Engineer: The target is a TonB C-terminal domain-containing protein from Tsuneonella, possibly just one domain of it. The site mixes acidic side chains, exposed backbone and hydrophobic patches. How can an antibody Fv pay for stripping water from the polar groups while covering the greasy ones?

Target: MIELFIAASAASVSMPTKAEPTVDPSNWIMASDFPPINQAISNITYELTLNRQGKPDRCTIVFSSSSAELDAAVCGGAMKRARFRPAKDRNGAPAFFVRRERVGFVADESQTGDYRNEDADIVISLPEVPQNNSYLTEILLTMAEDGTLSDCAIRQSNAEPALDKLACEVASSPQIAAPIRDGNGNTVPGIRNYYVGFGNAPTLGAISR

Starting Fv: VH: EVQLVESGGGLVQPGGSLRLSCAASGLNIMNNVMRWVRQAPGKGLEWVSLINGLGKTKYADSVKGRFIISRHNSKNILYLQMNSLRAEDTAVYFCARHHNPRHPGVWGQGTAVTVSA VL: DIQLTQSPSFLSASVGDRVTITCRASQGIKIKLAWYQQKPGRAPKLLIYAAFNLQSGVPSRFSGSGSGTVFTLTISSLQPEDFATYYCQQTYRVSYTFGQGTKLEIK

The two are predicted to dock like this:
Amino acid sequence: MIELFIAASAASVSMPTKAEPTVDPSNWIMASDFPPINQAISNITYELTLNRQGKPDRCTIVFSSSSAELDAAVCGGAMKRARFRPAKDRNGAPAFFVRRERVGFVADESQTGDYRNEDADIVISLPEVPQNNSYLTEILLTMAEDGTLSDCAIRQSNAEPALDKLACEVASSPQIAAPIRDGNGNTVPGIRNYYVGFGNAPTLGAISR
Amino acid sequence: EVQLVESGGGLVQPGGSLRLSCAASGLNIMNNVMRWVRQAPGKGLEWVSLINGLGKTKYADSVKGRFIISRHNSKNILYLQMNSLRAEDTAVYFCARHHNPRHPGVWGQGTAVTVSA
Amino acid sequence: DIQLTQSPSFLSASVGDRVTITCRASQGIKIKLAWYQQKPGRAPKLLIYAAFNLQSGVPSRFSGSGSGTVFTLTISSLQPEDFATYYCQQTYRVSYTFGQGTKLEIK
């Protein structure tokens, strides 16, 4: 009795893929969409949820411009005009996808001086950040049908494995790894995409931006 | 598809003026940091100016007070008004969108400006 | 202004070679450095942003490293289409200066 074991060397634990815009994000909101602005405004951060066809299903404001009318115009434009090639799960099937977008009016070096902070969705503060830590960890969170986090994948490494690991650990919190909801408010499985940055501060902390 | 197309270059005498245009398609210039970069014949790249989404402008010291960056949001056109031109302003002028990880940088093909007597 | 000095200014190499280009800033710029490739008569093409990050569609043989004042661009196995002029640019503060360029030619 001889049992032959054939080990297949599969390079194919597939990473989930993010949805990619097919309409440039700057064309989602047109000049004609903007209300009159007669107050100081801030950059806007919003979350866009895409269905399995890569079309917008839900838009929520994460950080307001301080103008409810402008916030509504931004989400209205994104819901109307955003189009994506769909995200795919680990099996290659089309998936719901959530990403943050910013409508930013300022790229003045006097505002930040730190490229990482401008692009991060989440900034983790650490007492000791390596001097050459420049950089964002891009993560993909897989959310299960029951709304719980099932996986955190590193799509782009910080080049520091400990910081990449910390990004996934912090992103496991319920506030960050929140259930994905479709346009009707129902929990759906899918993928959340975040860029995680790192900054120096006296104690460990994390902020959403 | 995202494209930037510059126009308005040509031959001009020292002390003269010229207005460059950059027509954008597939992107909305008011939602981006837009910039001008120039390249003199046989030389390297030189940043000239930028305008951000709030209309704030910045200029290189070599052109400050002589060049004016502006935009027309509804026409989706970026401009560079160049006044008091000098021989050292001779270059190909590129229009570009500032690169962001979510919004990739885009460059035009350039428009040539020659300042000579 | 922040001065960027590239070395070498001129490089002759063969297909398949490993090539390294260095950019030195006159003061600290953290990771706010980009690398561009430019062929004659064409617009610059972004290769790397924020010192390390490969732009979408750029071959994986390109890589960047460094922080603070010293940065490198590496091409691990030179291809015929890689013969061009390479520029670094600091994106830390106005005037967003470029290096003087490194011309890479076939040996």

Analyst: In principle, by giving each buried polar group a partner and fitting the rest closely. All structures and outcomes here are computed predictions of the interface, not measurements. HC and LC mark the binder's heavy and light chains, numbered sequentially along each; unprefixed residues are the target's.

Engineer: Take HC L27D + LC F52R + LC R93G + LC Y96P. The old residues only graze the target, around D24, S134 and E109.

Analyst: The mutant ranks worse than the starting design, our parent. Its placement is uncertain, so contacts cannot explain why.

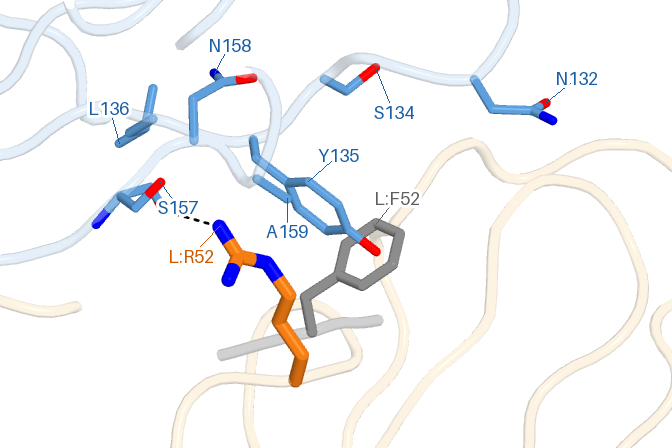
LC F52R near S134 and L136, with old side chains gray, new ones orange and target residues blue. These views use one predicted model apiece and draw its polar contacts as dashes; the text follows the consensus of the predictions, so the two can differ.

Engineer: What about HC N28M + LC K32T + LC N53K + LC R93Q? HC N28 has backbone hydrogen bonds with S26 and N27, LC K32 rests on Y115, and the others touch lightly.

Analyst: That is predicted to impair binding. No reliable pose emerges to single out a replacement.

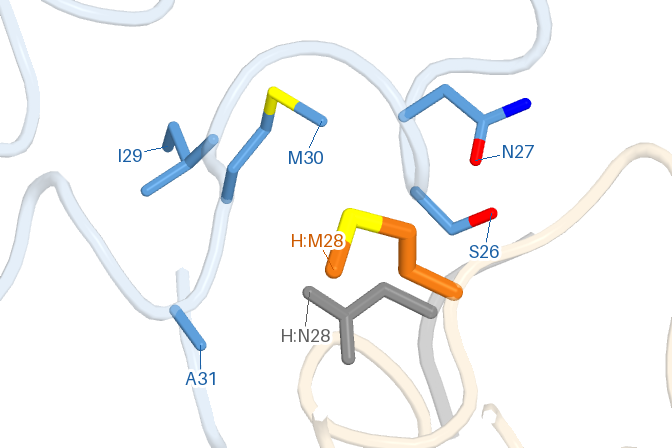
HC N28M beside S26 and N27.

Engineer: And HC M30I + LC I31D + LC N53L? HC M30 lies against A31 and F34, LC I31 against Y115 and S134, and LC N53 brushes Q156.

Analyst: A predicted loss, with the docking unresolved. Disturbing two hydrophobic contacts may be the cost.

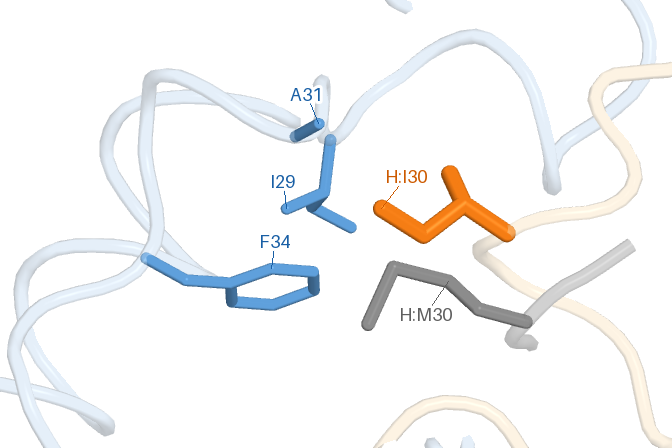
HC M30I with I29, A31 and F34.

Engineer: Consider HC G26T + HC L27F + HC R102L + LC F52E. HC G26 bonds to N27 through its backbone. HC R102, in CDR-H3, salt-bridges D121, bonds to the R100 and D119 backbones and leans on Y195.

Analyst: It ranks far worse and has no dependable pose. Leucine cannot supply arginine's polar bonds, which plausibly contributes.

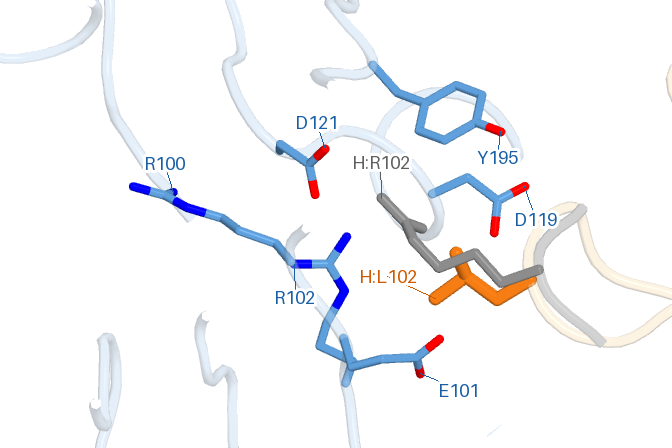
HC R102L near D119, D121 and Y195, laid onto the parent's pose.

Engineer: How about HC N52L + HC R97E + HC P101H + HC R102H? The old residues meet F105, D24, D119 and D121 respectively, both arginines through salt bridges.

Analyst: A much weaker binder is expected. The geometry is unclear, but giving up both bridges and putting glutamate near D24 probably hurts.

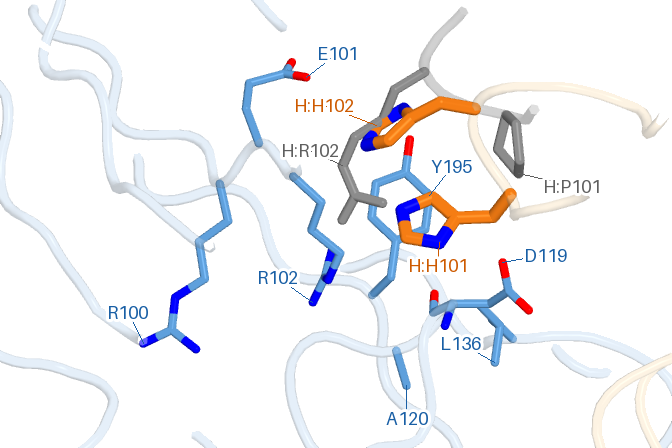
HC R102H + HC P101H near E101, D119 and Y195.

Engineer: Then HC G26R + HC L27Y + LC I31T? That touches the N27 backbone bond, its neighbor in CDR-H1, and the contact with Y115 and S134.

Analyst: The mutant ranks worse. Without a trustworthy pose, the cause stays open.

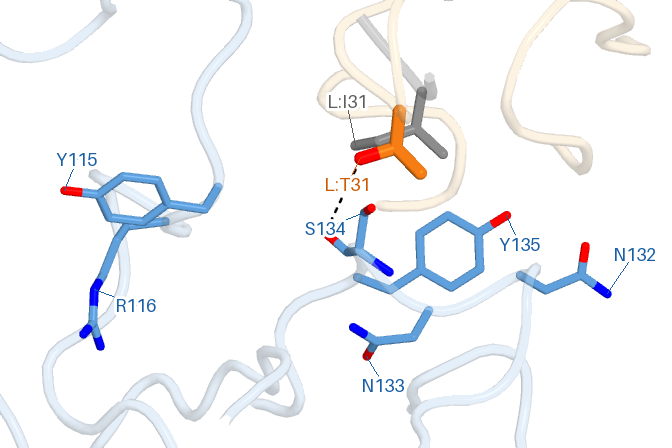
LC I31T beside Y115 and S134.

Engineer: What of HC N52L + HC P101K + LC R93E? The originals sit against F105, against D119 and loosely by E109.

Analyst: Binding is predicted to suffer, and no clear pose forms. Lysine near an aspartate looks sensible, but its effect is inseparable from the others.

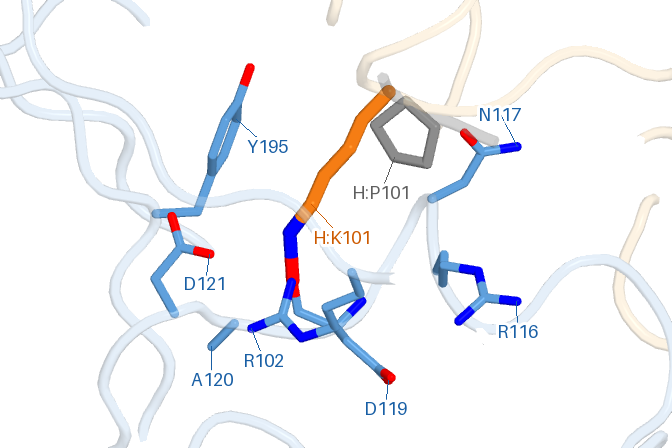
HC P101K near D119 and D121.

Engineer: Take HC P101R + LC K30R + LC N53L + LC L54I. The proline rests on D119, LC K30 skims G113 and D114, LC N53 skims Q156, and LC L54 has no consistent partner.

Analyst: A large predicted gain makes this the new parent. The pose shifts: HC R101 bridges to D121 and covers Y195, while LC R30 bonds to the Q131 and N132 backbones. LC L53 lies against Q156, and the LC I54 backbone bonds to it. LC K32 now pairs with D119, and LC F52 meets L136, though HC R102 and HC H103 lose some contacts. Better charge pairing and light-chain packing probably share the credit.

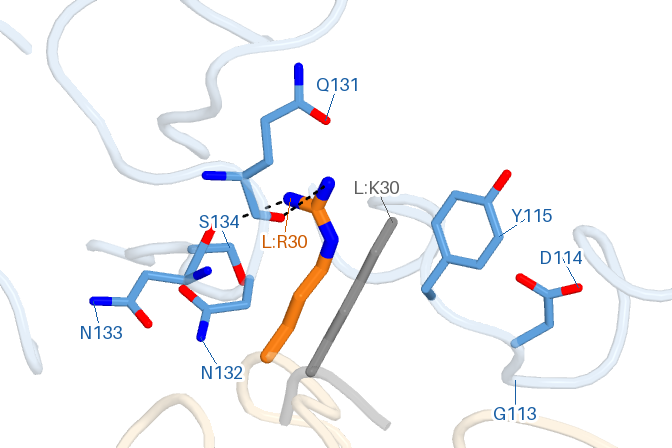
LC K30R with Q131, N132, N133 and S134.

Engineer: From that parent, HC G26A + HC N32I + LC T91I? The first two hydrogen-bond to N27 and S26; the threonine has no lasting contact.

Analyst: It ranks far worse, with no settled pose. Isoleucine cannot make the S26 bond, and alanine may restrict a backbone shape that glycine allows.

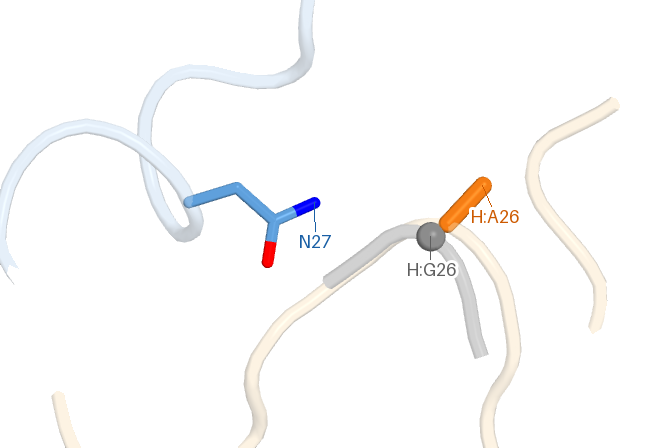
HC G26A beside N27.

Engineer: What about HC R102H + HC H103Y? The arginine still bridges to D121, and the histidine only brushes D24, P25 and S26.

Analyst: The modelled interface improves, and both are carried forward. HC H102 hydrogen-bonds to E101 and rests on target R102, while HC Y103 covers P25 and S26. With HC R101 already serving D121, a second arginine may be redundant. LC R30 does end up near the like-charged R116.

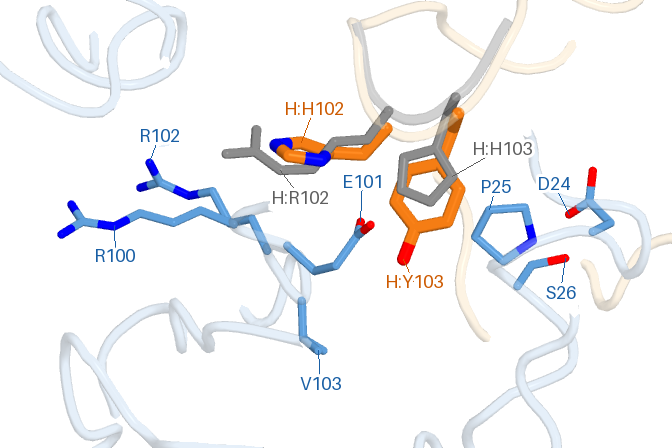
HC R102H + HC H103Y with P25, S26, E101 and R102.

Engineer: And HC R97K + LC L53M + LC Y92W? HC R97 bridges to D24, LC L53 contacts Q156 and Y195, and LC Y92 grazes G113.

Analyst: The modelled interface deteriorates sharply. Methionine keeps leucine's partners and tryptophan reaches T112, but lysine loses D24. That suggests arginine's reach and forked hydrogen bonding matter beyond its charge.

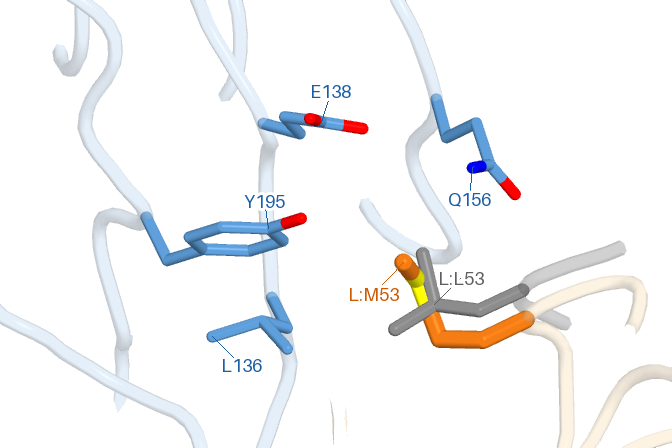
LC L53M near Q156 and Y195.

Engineer: Suppose HC R101P + HC H102R, restoring both starting residues. At present HC R101 engages D119, D121 and Y195, and HC H102 bonds to E101.

Analyst: A large predicted loss, with no convincing pose. An arginine one position along apparently cannot stand in for this pair.

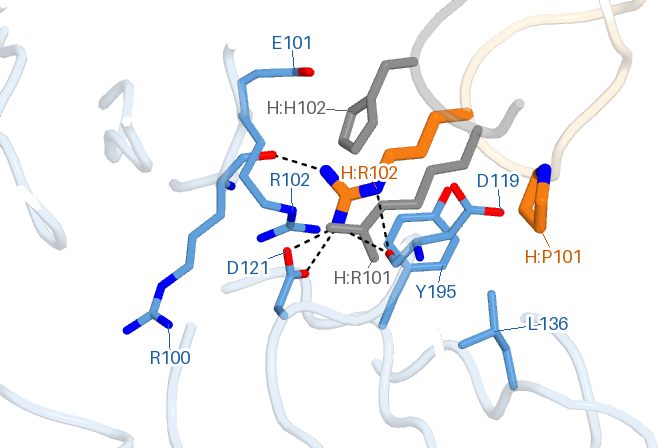
HC H102R + HC R101P near E101, D121 and Y195.

Engineer: How about HC N28Y + HC L54I + HC K58R + HC R97Y? In order, the old residues contact S26 and N27, F105 and V106, E109, and D24.

Analyst: It is expected to be a far weaker binder. The pose moves, HC Y28 goes to M30, HC I54 loses F105, and HC R58 scarcely reaches E109. HC Y97 offers D24 only a neutral hydrogen bond. Losing that bridge and several S26 contacts is the likely cost.

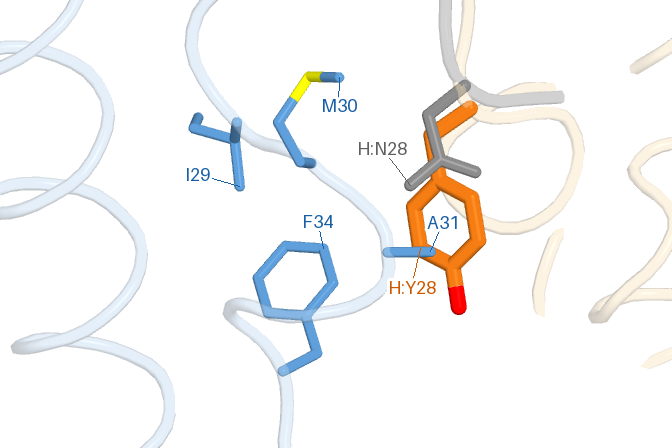
HC N28Y near M30, with the parent laid onto the mutant's pose.

Engineer: Then HC N52L + LC G28L + LC F52P + LC L53F? The first two hardly touch. LC F52 spans L136, Q156, S157 and N158, and LC L53 meets Q156 and Y195.

Analyst: This is predicted to impair binding. LC F53 adds L136 and E138, but LC P52 gives up L136 and Q156. The neighboring ring may not compensate for the one removed.

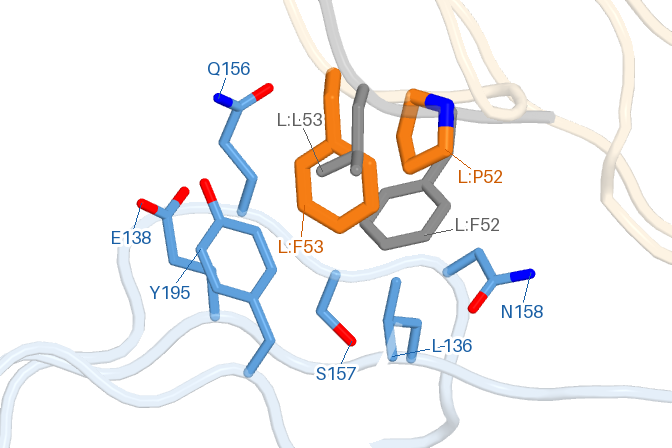
LC L53F + LC F52P with L136, Q156 and Y195.

Engineer: What of HC R101N + LC F52Y? That involves the D121 bridge and the ring against L136.

Analyst: It ranks far worse and cannot be placed reliably. Short, neutral asparagine cannot form the bridge, though tyrosine's hydroxyl could also interfere.

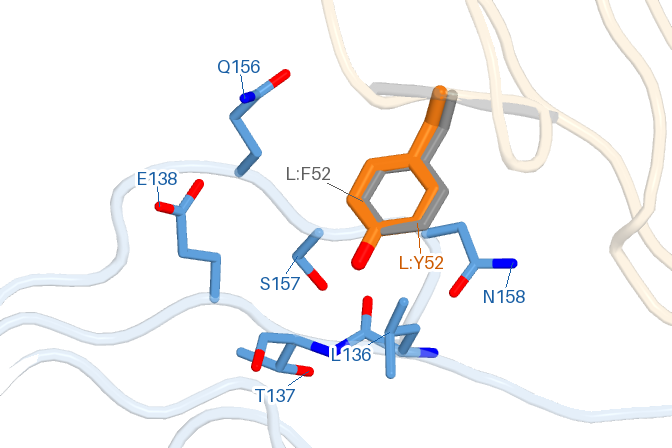
LC F52Y near L136 and Q156.

Engineer: Consider HC N32S + HC Y103S + LC Y92Q. The asparagine bonds to S26, HC Y103 covers P25 and S26, and LC Y92 skims G113.

Analyst: Predicted binding is essentially unchanged, so the parent stays. The pose shifts and all three touch only lightly. LC R30 leaves R116, perhaps offsetting the lost contacts.

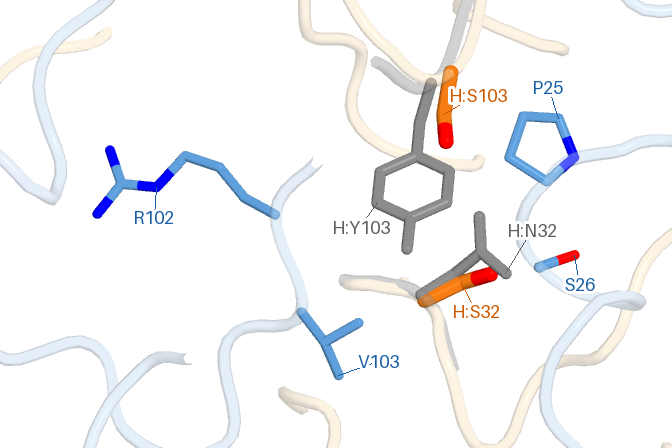
HC Y103S + HC N32S beside P25 and S26.

Engineer: And HC K58Y + HC P104R + LC I31N? The lysine lies against E109, the proline has no stable contact, and the isoleucine rests on S134 and L136.

Analyst: A stronger binder is expected, and all three are kept. HC Y58 meets Q111, and LC N31 hydrogen-bonds to D119 while retaining S134. HC R104 finds no steady partner. HC R97 gains a bond to S26 as HC N31 and HC N32 lose theirs. Another partner for D119 may help, but no replacement is isolated.

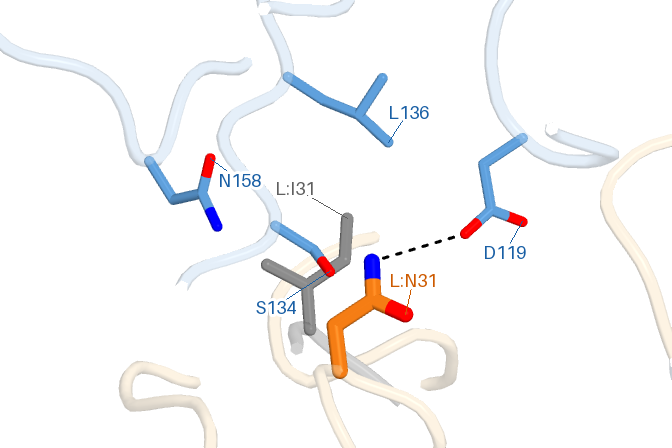
LC I31N with D119, S134 and L136.

Engineer: Which design comes out best overall?

Analyst: That one, which ranks far better than the start and has a confidently modelled interface: VH: EVQLVESGGGLVQPGGSLRLSCAASGLNIMNNVMRWVRQAPGKGLEWVSLINGLGKTYYADSVKGRFIISRHNSKNILYLQMNSLRAEDTAVYFCARHHNRHYRGVWGQGTAVTVSA VL: DIQLTQSPSFLSASVGDRVTITCRASQGIRNKLAWYQQKPGRAPKLLIYAAFLIQSGVPSRFSGSGSGTVFTLTISSLQPEDFATYYCQQTYRVSYTFGQGTKLEIK

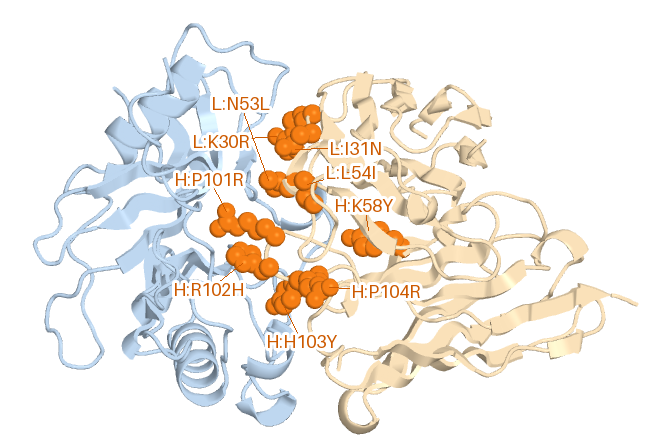
The final complex, target pale blue and binder pale orange, with side chains changed from the start as orange spheres.

Engineer: So what does this target want?

Analyst: The predictions favor well-placed partners for its acids: arginine at HC 97 for D24 and at HC 101 for D121, histidine at HC 102 for E101, and LC N31 and LC K32 for D119. LC R30 ends up paired with E109.

They also favor hydrophobic cover: HC L54 on F105 and V106, LC F52 on L136 and Q156, and LC L53 on Q156 and Y195. HC G26 and HC N28 supply backbone bonds around S26 and N27, while HC 32 and HC 103 seem more tolerant.

They argue against replacing HC R97, even with lysine, removing HC R101, enlarging HC G26, or adding an acid near D24. Every mutant combines replacements, so these single-position preferences remain inferences.